User: The target is a chalcone isomerase domain-containing protein from a Gammaproteobacteria bacterium.
Target sequence: MRALCGALLLVLSNLASADLTQAGAGTARWGMFKVYDAQFFTEANISLEQALSEQTPARLELCYVRSLSVENFIEGALRALPKRLTIDLQHAVDRLHVAYQPVRQGDCYHLDYKPEQGTALILNGKTLVHIDTPGFKALYFGIWLGDQPLSAVLKRNLSAGLKP
Starting nanobody, numbered straight along the chain: QVQLVESGGGLVQAGGSLRLSCAASGYIENIYILGWFRQAPGKEREGVAAMSWRGPSTLYADSVKGRFTISRDKGKNTVYLQMDSLKPEDTATYYCAASLYEGDYGEYVQWGQGTQVTVSS

The two are predicted to dock like this:
């Protein structure tokens, strides 16, 4: 293996990343403040609906240009998540939110979904939590890419390379 | 429409303090985030501090963290920037700015006219 080296800063948790294509990239703002650059990776030649399905691997990479607290992440996520969730999905969101750590400029979070393994929350290459609850991928990636995203502009930019 | 009016700027010696105020009026129900930018002569405008209008979130530039504190008085629809341990490099025009819910989340901006802060060495 394999699967892990060269792009070493992406490495041991990685190598699934070598098979994905960048679907888009954009800048996230909180108000007028730039907070992170985002990149979305998934299979080539698929639609957004396909990219959000549980059969499709996907990765969202968020690299911060400012310090943010855990409260910032939770507030942002809660604004974009549905107000009511099933008990299982609420527990999954709670588990992920407890795992968040604050960031400084240069820190990168990944959300990394693999069909047979679920969603990993990764900070600077270290897995903080793993969620395999059915429906969680579409729910949580939906913060950026769903029907009610954090930012319509960011959603368009992250999905620009996907099929109509 | 939302209107923002800054006050509290002035001249202060290095190591001193100032408190800026940003009073919001008009359709304030539409405000999502309120905060402060600054622009020094010959430099690009930069974000200084911001907070959610209704939530707990705050954001600070690394260069001011620990010295500046953003806060609000909901009863007066006013956001403050307490600036302590001021340095000459903090000299700038300070602008209050709001992100509004209308249109895209956090992508729409309303600006005040600015207030000058000058820190002498």
Everything said here about structure or binding is a structure prediction model's reasonable guess, not a measurement.
The first design is Y32L/S57T/L59R. In the starting nanobody, Y32 in CDR1 hydrogen-bonds to and stacks against the target's R79. In CDR2, S57 touches W30 and hydrogen-bonds to N72 and E75, while L59 sits among W30, F33, R66 and L68. What happens?

Reply: A large predicted loss, so the starting nanobody remains the running best. The model finds no reliable placement for the new side chains, so there are no new contacts to read. L59R may contribute, since it brings a positive charge to a largely hydrophobic patch that already holds the target's R66, but the three mutations can't be separated.

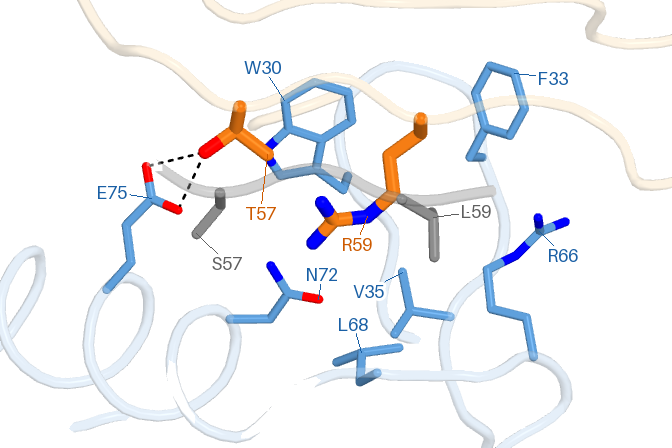
Close-up of L59R and S57T, with the old side chains in gray, the new ones in orange and target residues including W30, F33, R66, N72 and E75 in blue. The close-ups each come from a single predicted structure, whose polar contacts are dashed; some don't hold up in repeat predictions, and the text doesn't count them.

User: Next is L59Y/D104E/E107S, again on the starting nanobody. L59 has the contacts just described. D104, in CDR3, touches the target's S151 and A152 and hydrogen-bonds to the backbone of A152 and V153. E107 has no steady contact. Does this help?

Reply: No, it is expected to be a weaker binder, and the running best doesn't change. Y59 still reaches W30, F33 and R66 but loses L68. E104 keeps none of D104's contacts, and S107 is as idle as E107 was. The longer acid at 104 may fit less well, though the loss can't be pinned on one mutation.

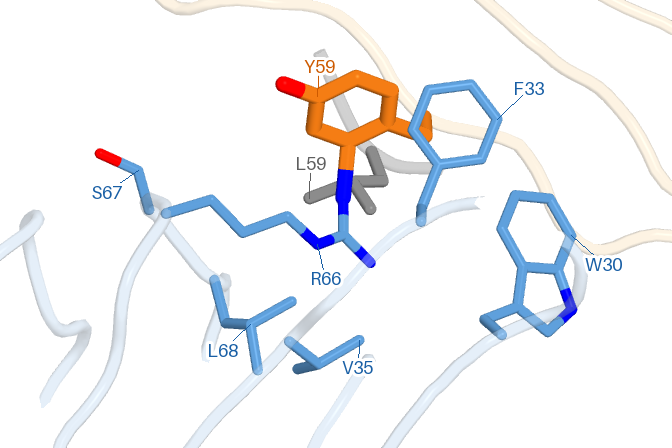
Close-up of L59Y near the target's W30, F33, R66 and L68.

User: Now a single mutation, Y108F, late in CDR3. Y108 makes no steady contact with the target. What does removing its hydroxyl do?

Reply: It brings a large predicted gain, and Y108F becomes the running best. F108 now packs against the target's G31 and M32. Nearby, Y105 gains a side-chain hydrogen bond to the backbone of R29 and a backbone pairing with G31, while D104 gives up A152 but keeps S151. A likely reason is that the ring, without its polar hydroxyl, is better suited to lying against the hydrophobic M32.

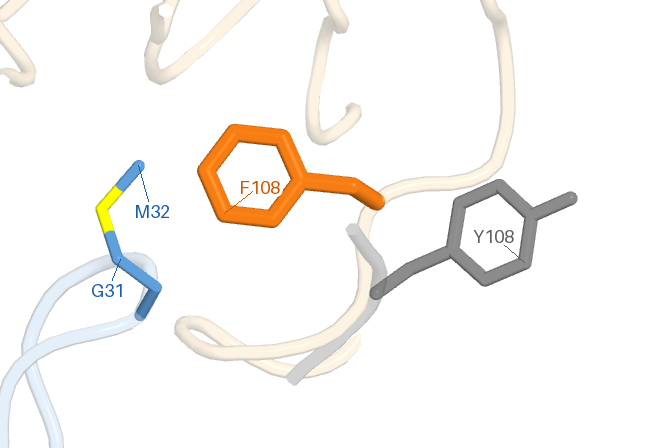
Close-up of Y108F beside the target's G31 and M32.

User: On that design, consider S52Y/L59V/Y105W. S52, in CDR2, hydrogen-bonds to E75, and L59 is still in its patch. Y105 touches R29, W30, L150 and S151, besides its bonds to R29 and G31. Would larger aromatics at 52 and 105 add grip?

Reply: The prediction is a large loss, and Y108F stays the running best. W105 does touch more residues, including A28, V35 and R79, but its backbone pairing moves from G31 to L150 and the whole pose shifts. Y52 lies on W30 and N72 without the bond to E75, and V59 loses L68. The added bulk may be what pushes the binder out of place, though which mutation matters most is unclear.

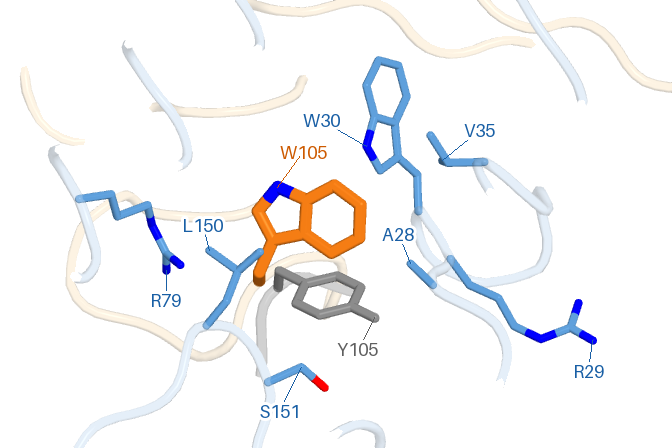
Close-up of Y105W near the target's R29, W30, V35, R79 and L150.

User: L59I/D104Q/G106E comes next, on the same running best. L59 touches W30, F33, R66 and L68, D104 bonds to S151, and G106 only grazes G31. What is the verdict?

Reply: This too is predicted to impair binding badly, so it is not carried forward. I59 keeps all four of L59's contacts. Q104 trades S151 for Q148, E106 finds no steady partner, and as the pose shifts, Y101 and G103 lose their backbone hydrogen bonds to R79. The changes in CDR3 look more suspect than L59I, but that is only an inference.

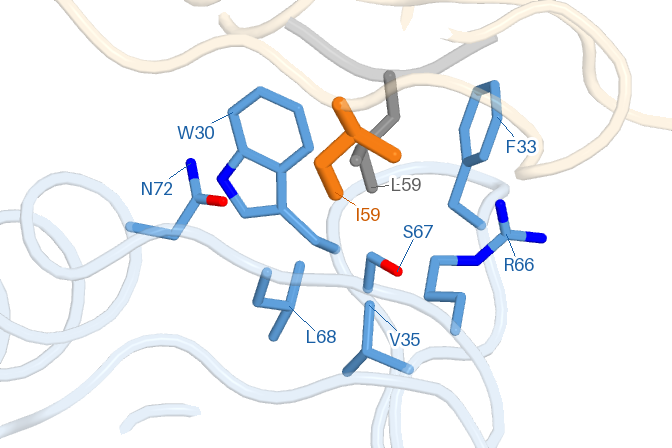
Close-up of L59I near the target's W30, F33, R66 and L68.

User: What about A50V alone? A50 is a small CDR2 residue resting on M32 and F33.

Reply: For such a small change, the predicted loss is large, and A50 stays. V50 touches W30 and F33 instead of M32. Farther off, Y105 drops its bonds to R29 and G31 and pairs with L150. Valine's extra bulk probably doesn't fit this tight spot without moving its neighbors.

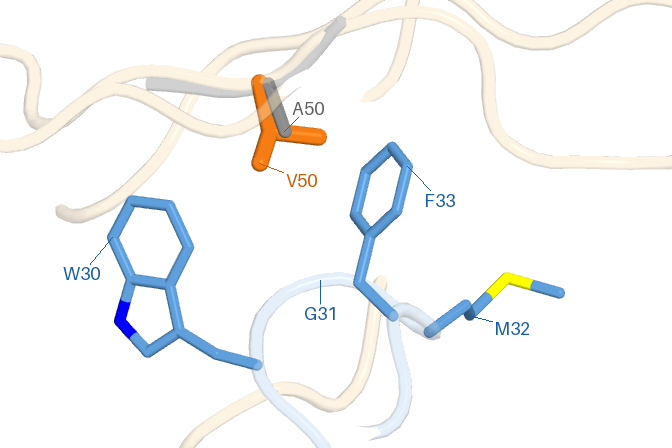
Close-up of A50V near the target's W30, M32 and F33.

User: Then Y101D/Y105L/F108Y, which puts the original tyrosine back at 108. Y101 has a backbone hydrogen bond to R79, Y105 has its broad set of contacts around R29 and L150, and F108 covers G31 and M32. Can a new acid near R79 pay for the rest?

Reply: Apparently not: it is expected to be a weaker binder, and the running best is unchanged. D101 does form a salt bridge with R79. But L105 makes only light contacts, and Y108 again has no steady one. Losing the phenylalanine's packing is a plausible cause, in line with the gain from Y108F, though three mutations changed together.

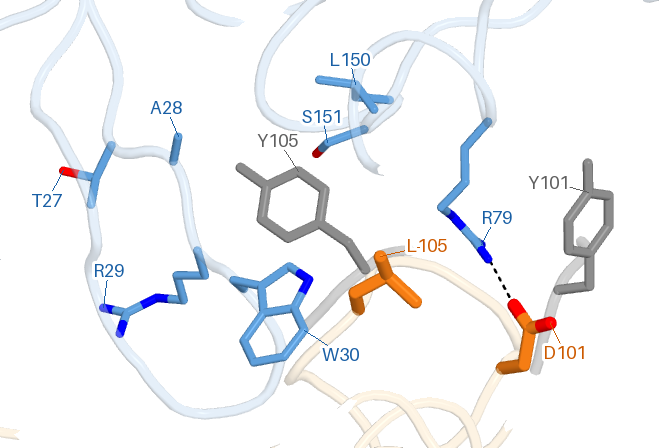
Close-up of Y105L and Y101D near the target's R29, W30, R79 and L150.

User: Next is S57N by itself. S57 touches W30, hydrogen-bonds to N72 and E75, and has a backbone hydrogen bond to E75 as well. Asparagine is also polar, so does it serve?

Reply: Not as well; a predicted loss, and S57 is kept. N57 still bonds to N72 and E75 and touches W30, yet the backbone bond to E75 is gone, as is Y105's pairing with G31. The larger side chain may keep its own bonds at the cost of how the loop sits.

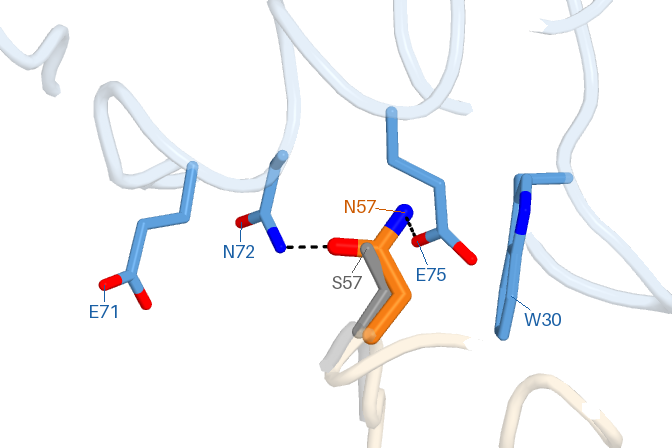
Close-up of S57N near the target's W30, N72 and E75.

User: Now S57T/Y105L/G106A. S57 and Y105 have the contacts already given, and G106 barely meets G31. How does this trio do?

Reply: It is predicted to improve binding and becomes the running best. T57 keeps every contact S57 had. L105 gives up the bond to R29's backbone but packs on W30, R79 and L150 and still pairs with G31. A106 now rests on R29. The small methyl groups added at 57 and 106 seem to be tolerated well, but no single mutation can claim the gain.

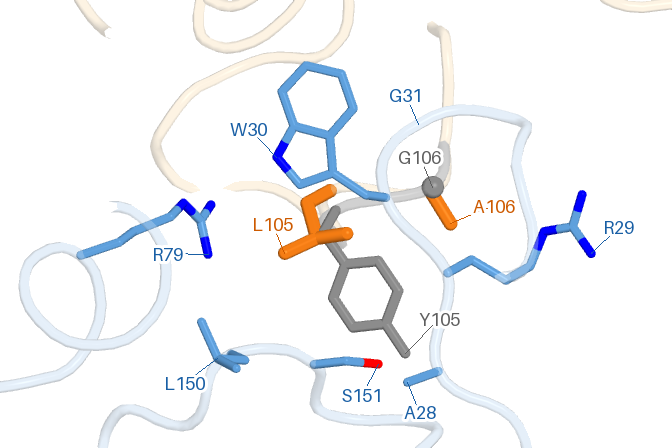
Close-up of Y105L and G106A near the target's R29, W30, G31, R79 and L150.

User: From there, I33M/S52R/Y101Q. I33, in CDR1, packs on W30, S52 bonds to E75, and Y101 has its backbone bond to R79. Could an arginine at 52 make more of E75?

Reply: The opposite charges make that sound reasonable, yet the prediction is a large loss, and the running best holds. The model can't place this version reliably, so there are no contacts to explain the result or to say which mutation is responsible.

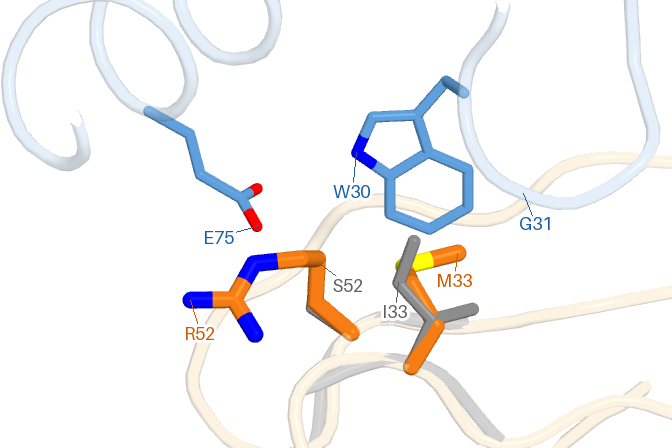
Close-up of S52R and I33M, laid onto the earlier design's pose, near the target's W30 and E75.

User: G103H is next, alone. G103 in CDR3 offers only a backbone hydrogen bond to R79. Does a side chain there matter?

Reply: Hardly; predicted binding is about the same, so G103 is retained. H103 keeps the backbone bond, and its side chain meets nothing on the target. S52 gains a contact with W30, without visible benefit.

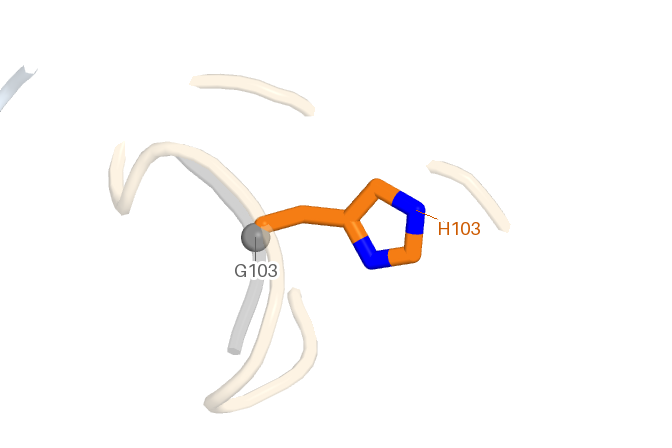
Close-up of G103H, with no target residue near enough to be drawn.

User: And S52V/G103Q/F108M? S52 holds E75, G103 has its backbone bond to R79, and F108 packs on G31 and M32.

Reply: A large predicted loss, so none of it is carried forward. M108 touches the same two residues as F108, and Q103 keeps the backbone bond. V52, however, only grazes E75, and T57 loses its contact with W30. Valine's side chain can't hydrogen-bond to E75, which may be part of the trouble, but the mutations aren't separated.

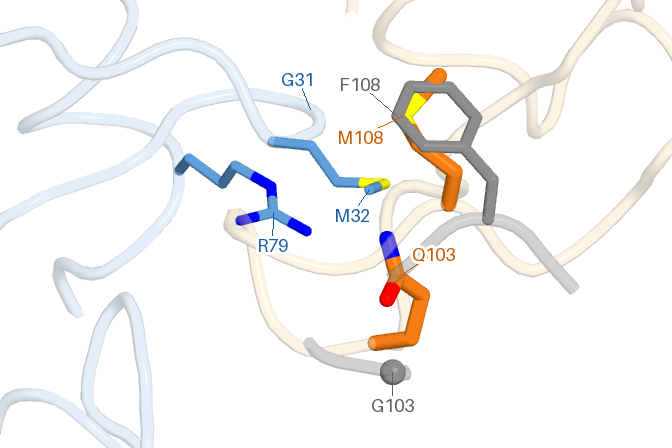
Close-up of F108M and G103Q near the target's G31, M32 and R79.

User: Next, T57Q/Y101V/A106I. T57 touches W30 and bonds to N72 and E75, Y101 has its backbone bond to R79, and A106 rests on R29.

Reply: This is expected to be a much weaker binder, and the running best stands. Again the model gives no trustworthy placement. Glutamine and isoleucine are both bulkier than what they replace, which may not suit these close-fitting spots, but no contacts are there to confirm it.

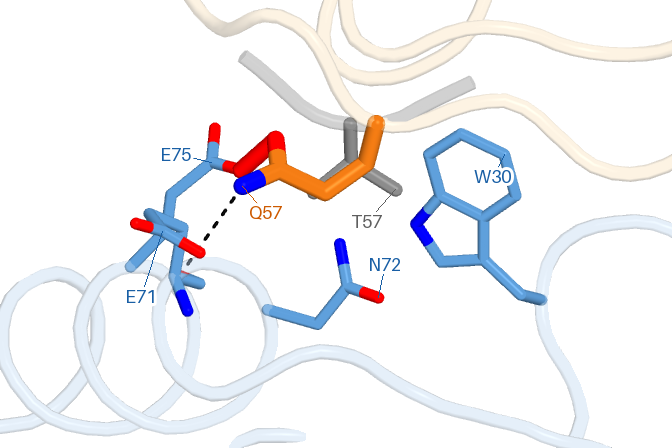
Close-up of T57Q near the target's W30, E71, N72 and E75.

User: Then three neighbors in CDR3, Y101D/E102K/G103H. Y101 and G103 each have a backbone bond to R79, and E102 has no steady contact. The histidine made little difference alone; does it now?

Reply: Here the trio is predicted to improve binding, and it becomes the running best. H103 now hydrogen-bonds to Q148 and to the backbone of P149, and its own backbone pairs with A152. K102 packs on R79 and takes up a backbone bond to it, while D101 touches nothing steadily. The gain probably reflects the histidine's new polar contacts, which appear only in this company, so the credit belongs to the group.

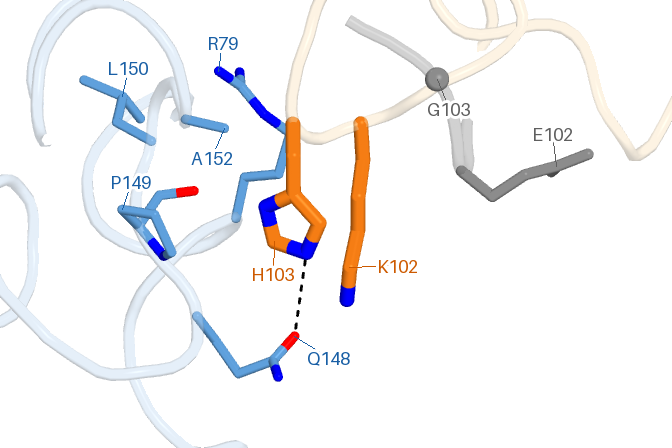
Close-up of G103H and E102K, with the old binder laid onto the new pose, near the target's R79, Q148, P149 and A152.

User: On that design, G55N/P56Y/L59I, all in CDR2. G55 grazes E75, P56 packs on E71 and E75, and L59 lies on W30, F33 and R66.

Reply: The model predicts a large loss, and the running best is unchanged. I59 matches L59's contacts and N55 still only grazes E75, but Y56 has no steady contact. S52 loses E75, and T57 loses N72 and its backbone bond to E75. The bulkier residues at 55 and 56 may disturb the loop, though the share of each is unknown.

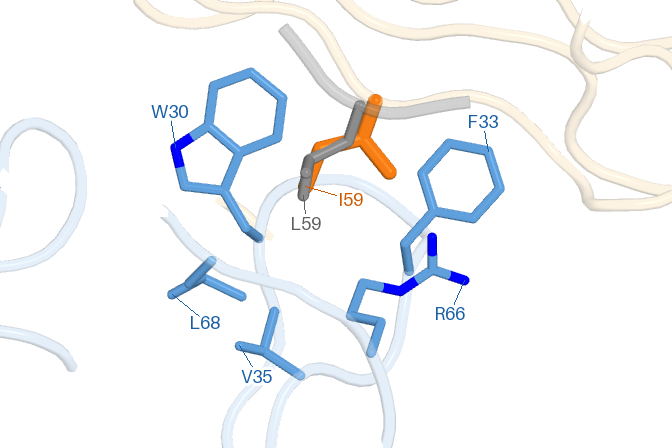
Close-up of L59I near the target's W30, F33, R66 and L68.

User: A106L, then, as a single mutation. A106 rests on R29; would a larger hydrophobic residue cover it better?

Reply: It is predicted to impair binding, so A106 stays. L106 still packs on R29, but H103 loses its hydrogen bonds to Q148 and to P149's backbone. The extra size probably crowds the loop and costs more than it brings.

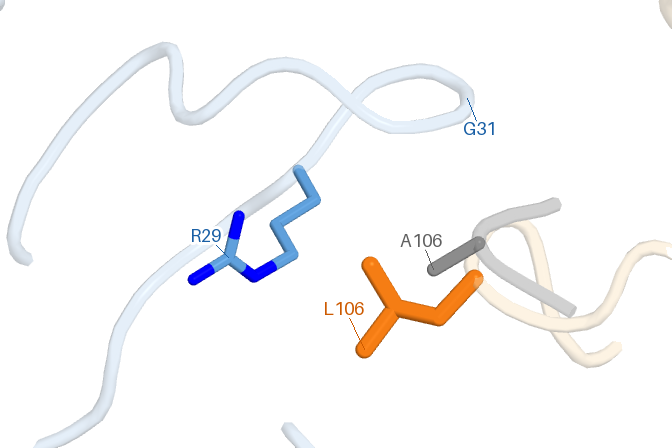
Close-up of A106L near the target's R29 and G31.

User: And I33V/A106S/F108T? I33 packs on W30, A106 on R29, and F108 on G31 and M32.

Reply: Another large predicted loss, and the running best keeps its place. V33 still touches W30, and S106 still touches R29. T108 has no steady contact, while S52 loses E75 and T57 loses N72. Threonine is smaller and more polar than phenylalanine, so it likely can't cover M32, though the other two mutations may add to the harm.

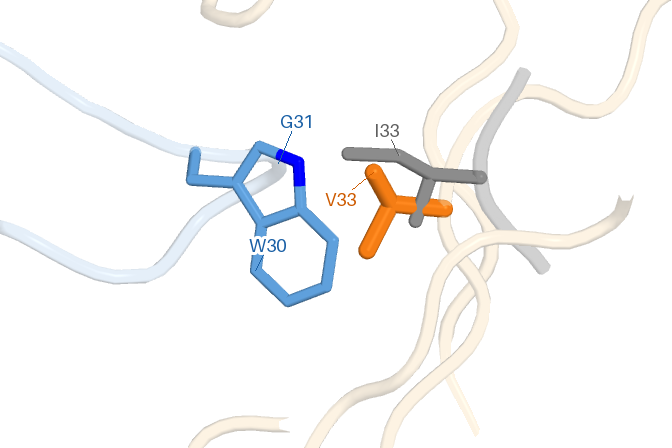
Close-up of I33V near the target's W30 and G31.

User: Which design is best overall, then?

Reply: The one carrying S57T/Y101D/E102K/G103H/Y105L/G106A/Y108F, with a large predicted gain over the starting nanobody and a confidently modelled interface.
Final sequence: QVQLVESGGGLVQAGGSLRLSCAASGYIENIYILGWFRQAPGKEREGVAAMSWRGPTTLYADSVKGRFTISRDKGKNTVYLQMDSLKPEDTATYYCAASLDKHDLAEFVQWGQGTQVTVSS

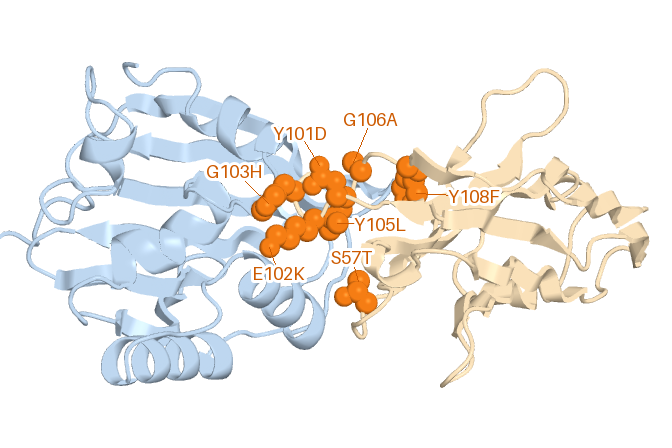
The whole final complex, with the target in pale blue, the binder in pale orange and the side chains that differ from the start as orange spheres.

User: What does this target want from a binder?

Reply: The predictions favor a hydrophobic center with polar contacts around it. The clearest position is 108, where phenylalanine covers G31 and M32; tyrosine and threonine lose that contact, and methionine keeps it but appears only in a losing combination. Position 50 favors a small alanine, since valine alone is costly. At 57, serine or threonine can bond to N72 and E75 while the loop stays in place; asparagine alone does worse.

Serine at 52 reaches E75, and every replacement tried belongs to a losing group. The same doubt applies to I33 on W30, to P56 beside E71 and E75, and to L59 over W30, F33 and R66, so keeping them is the cautious choice. In CDR3, alanine at 106 suits R29, and leucine there is predicted to be too much. Histidine at 103 can reach Q148 and P149, but its benefit appears only alongside D101 and K102. Leucine at 105 is well accepted in the best design, without proof that it helps by itself.

What to avoid is extra bulk at 50 and 106, a polar group at 108 and, more tentatively, a charge at 59. A longer list of contacts is no guarantee either: the tryptophan at 105 touches more of the target, yet its design is predicted to bind far less well.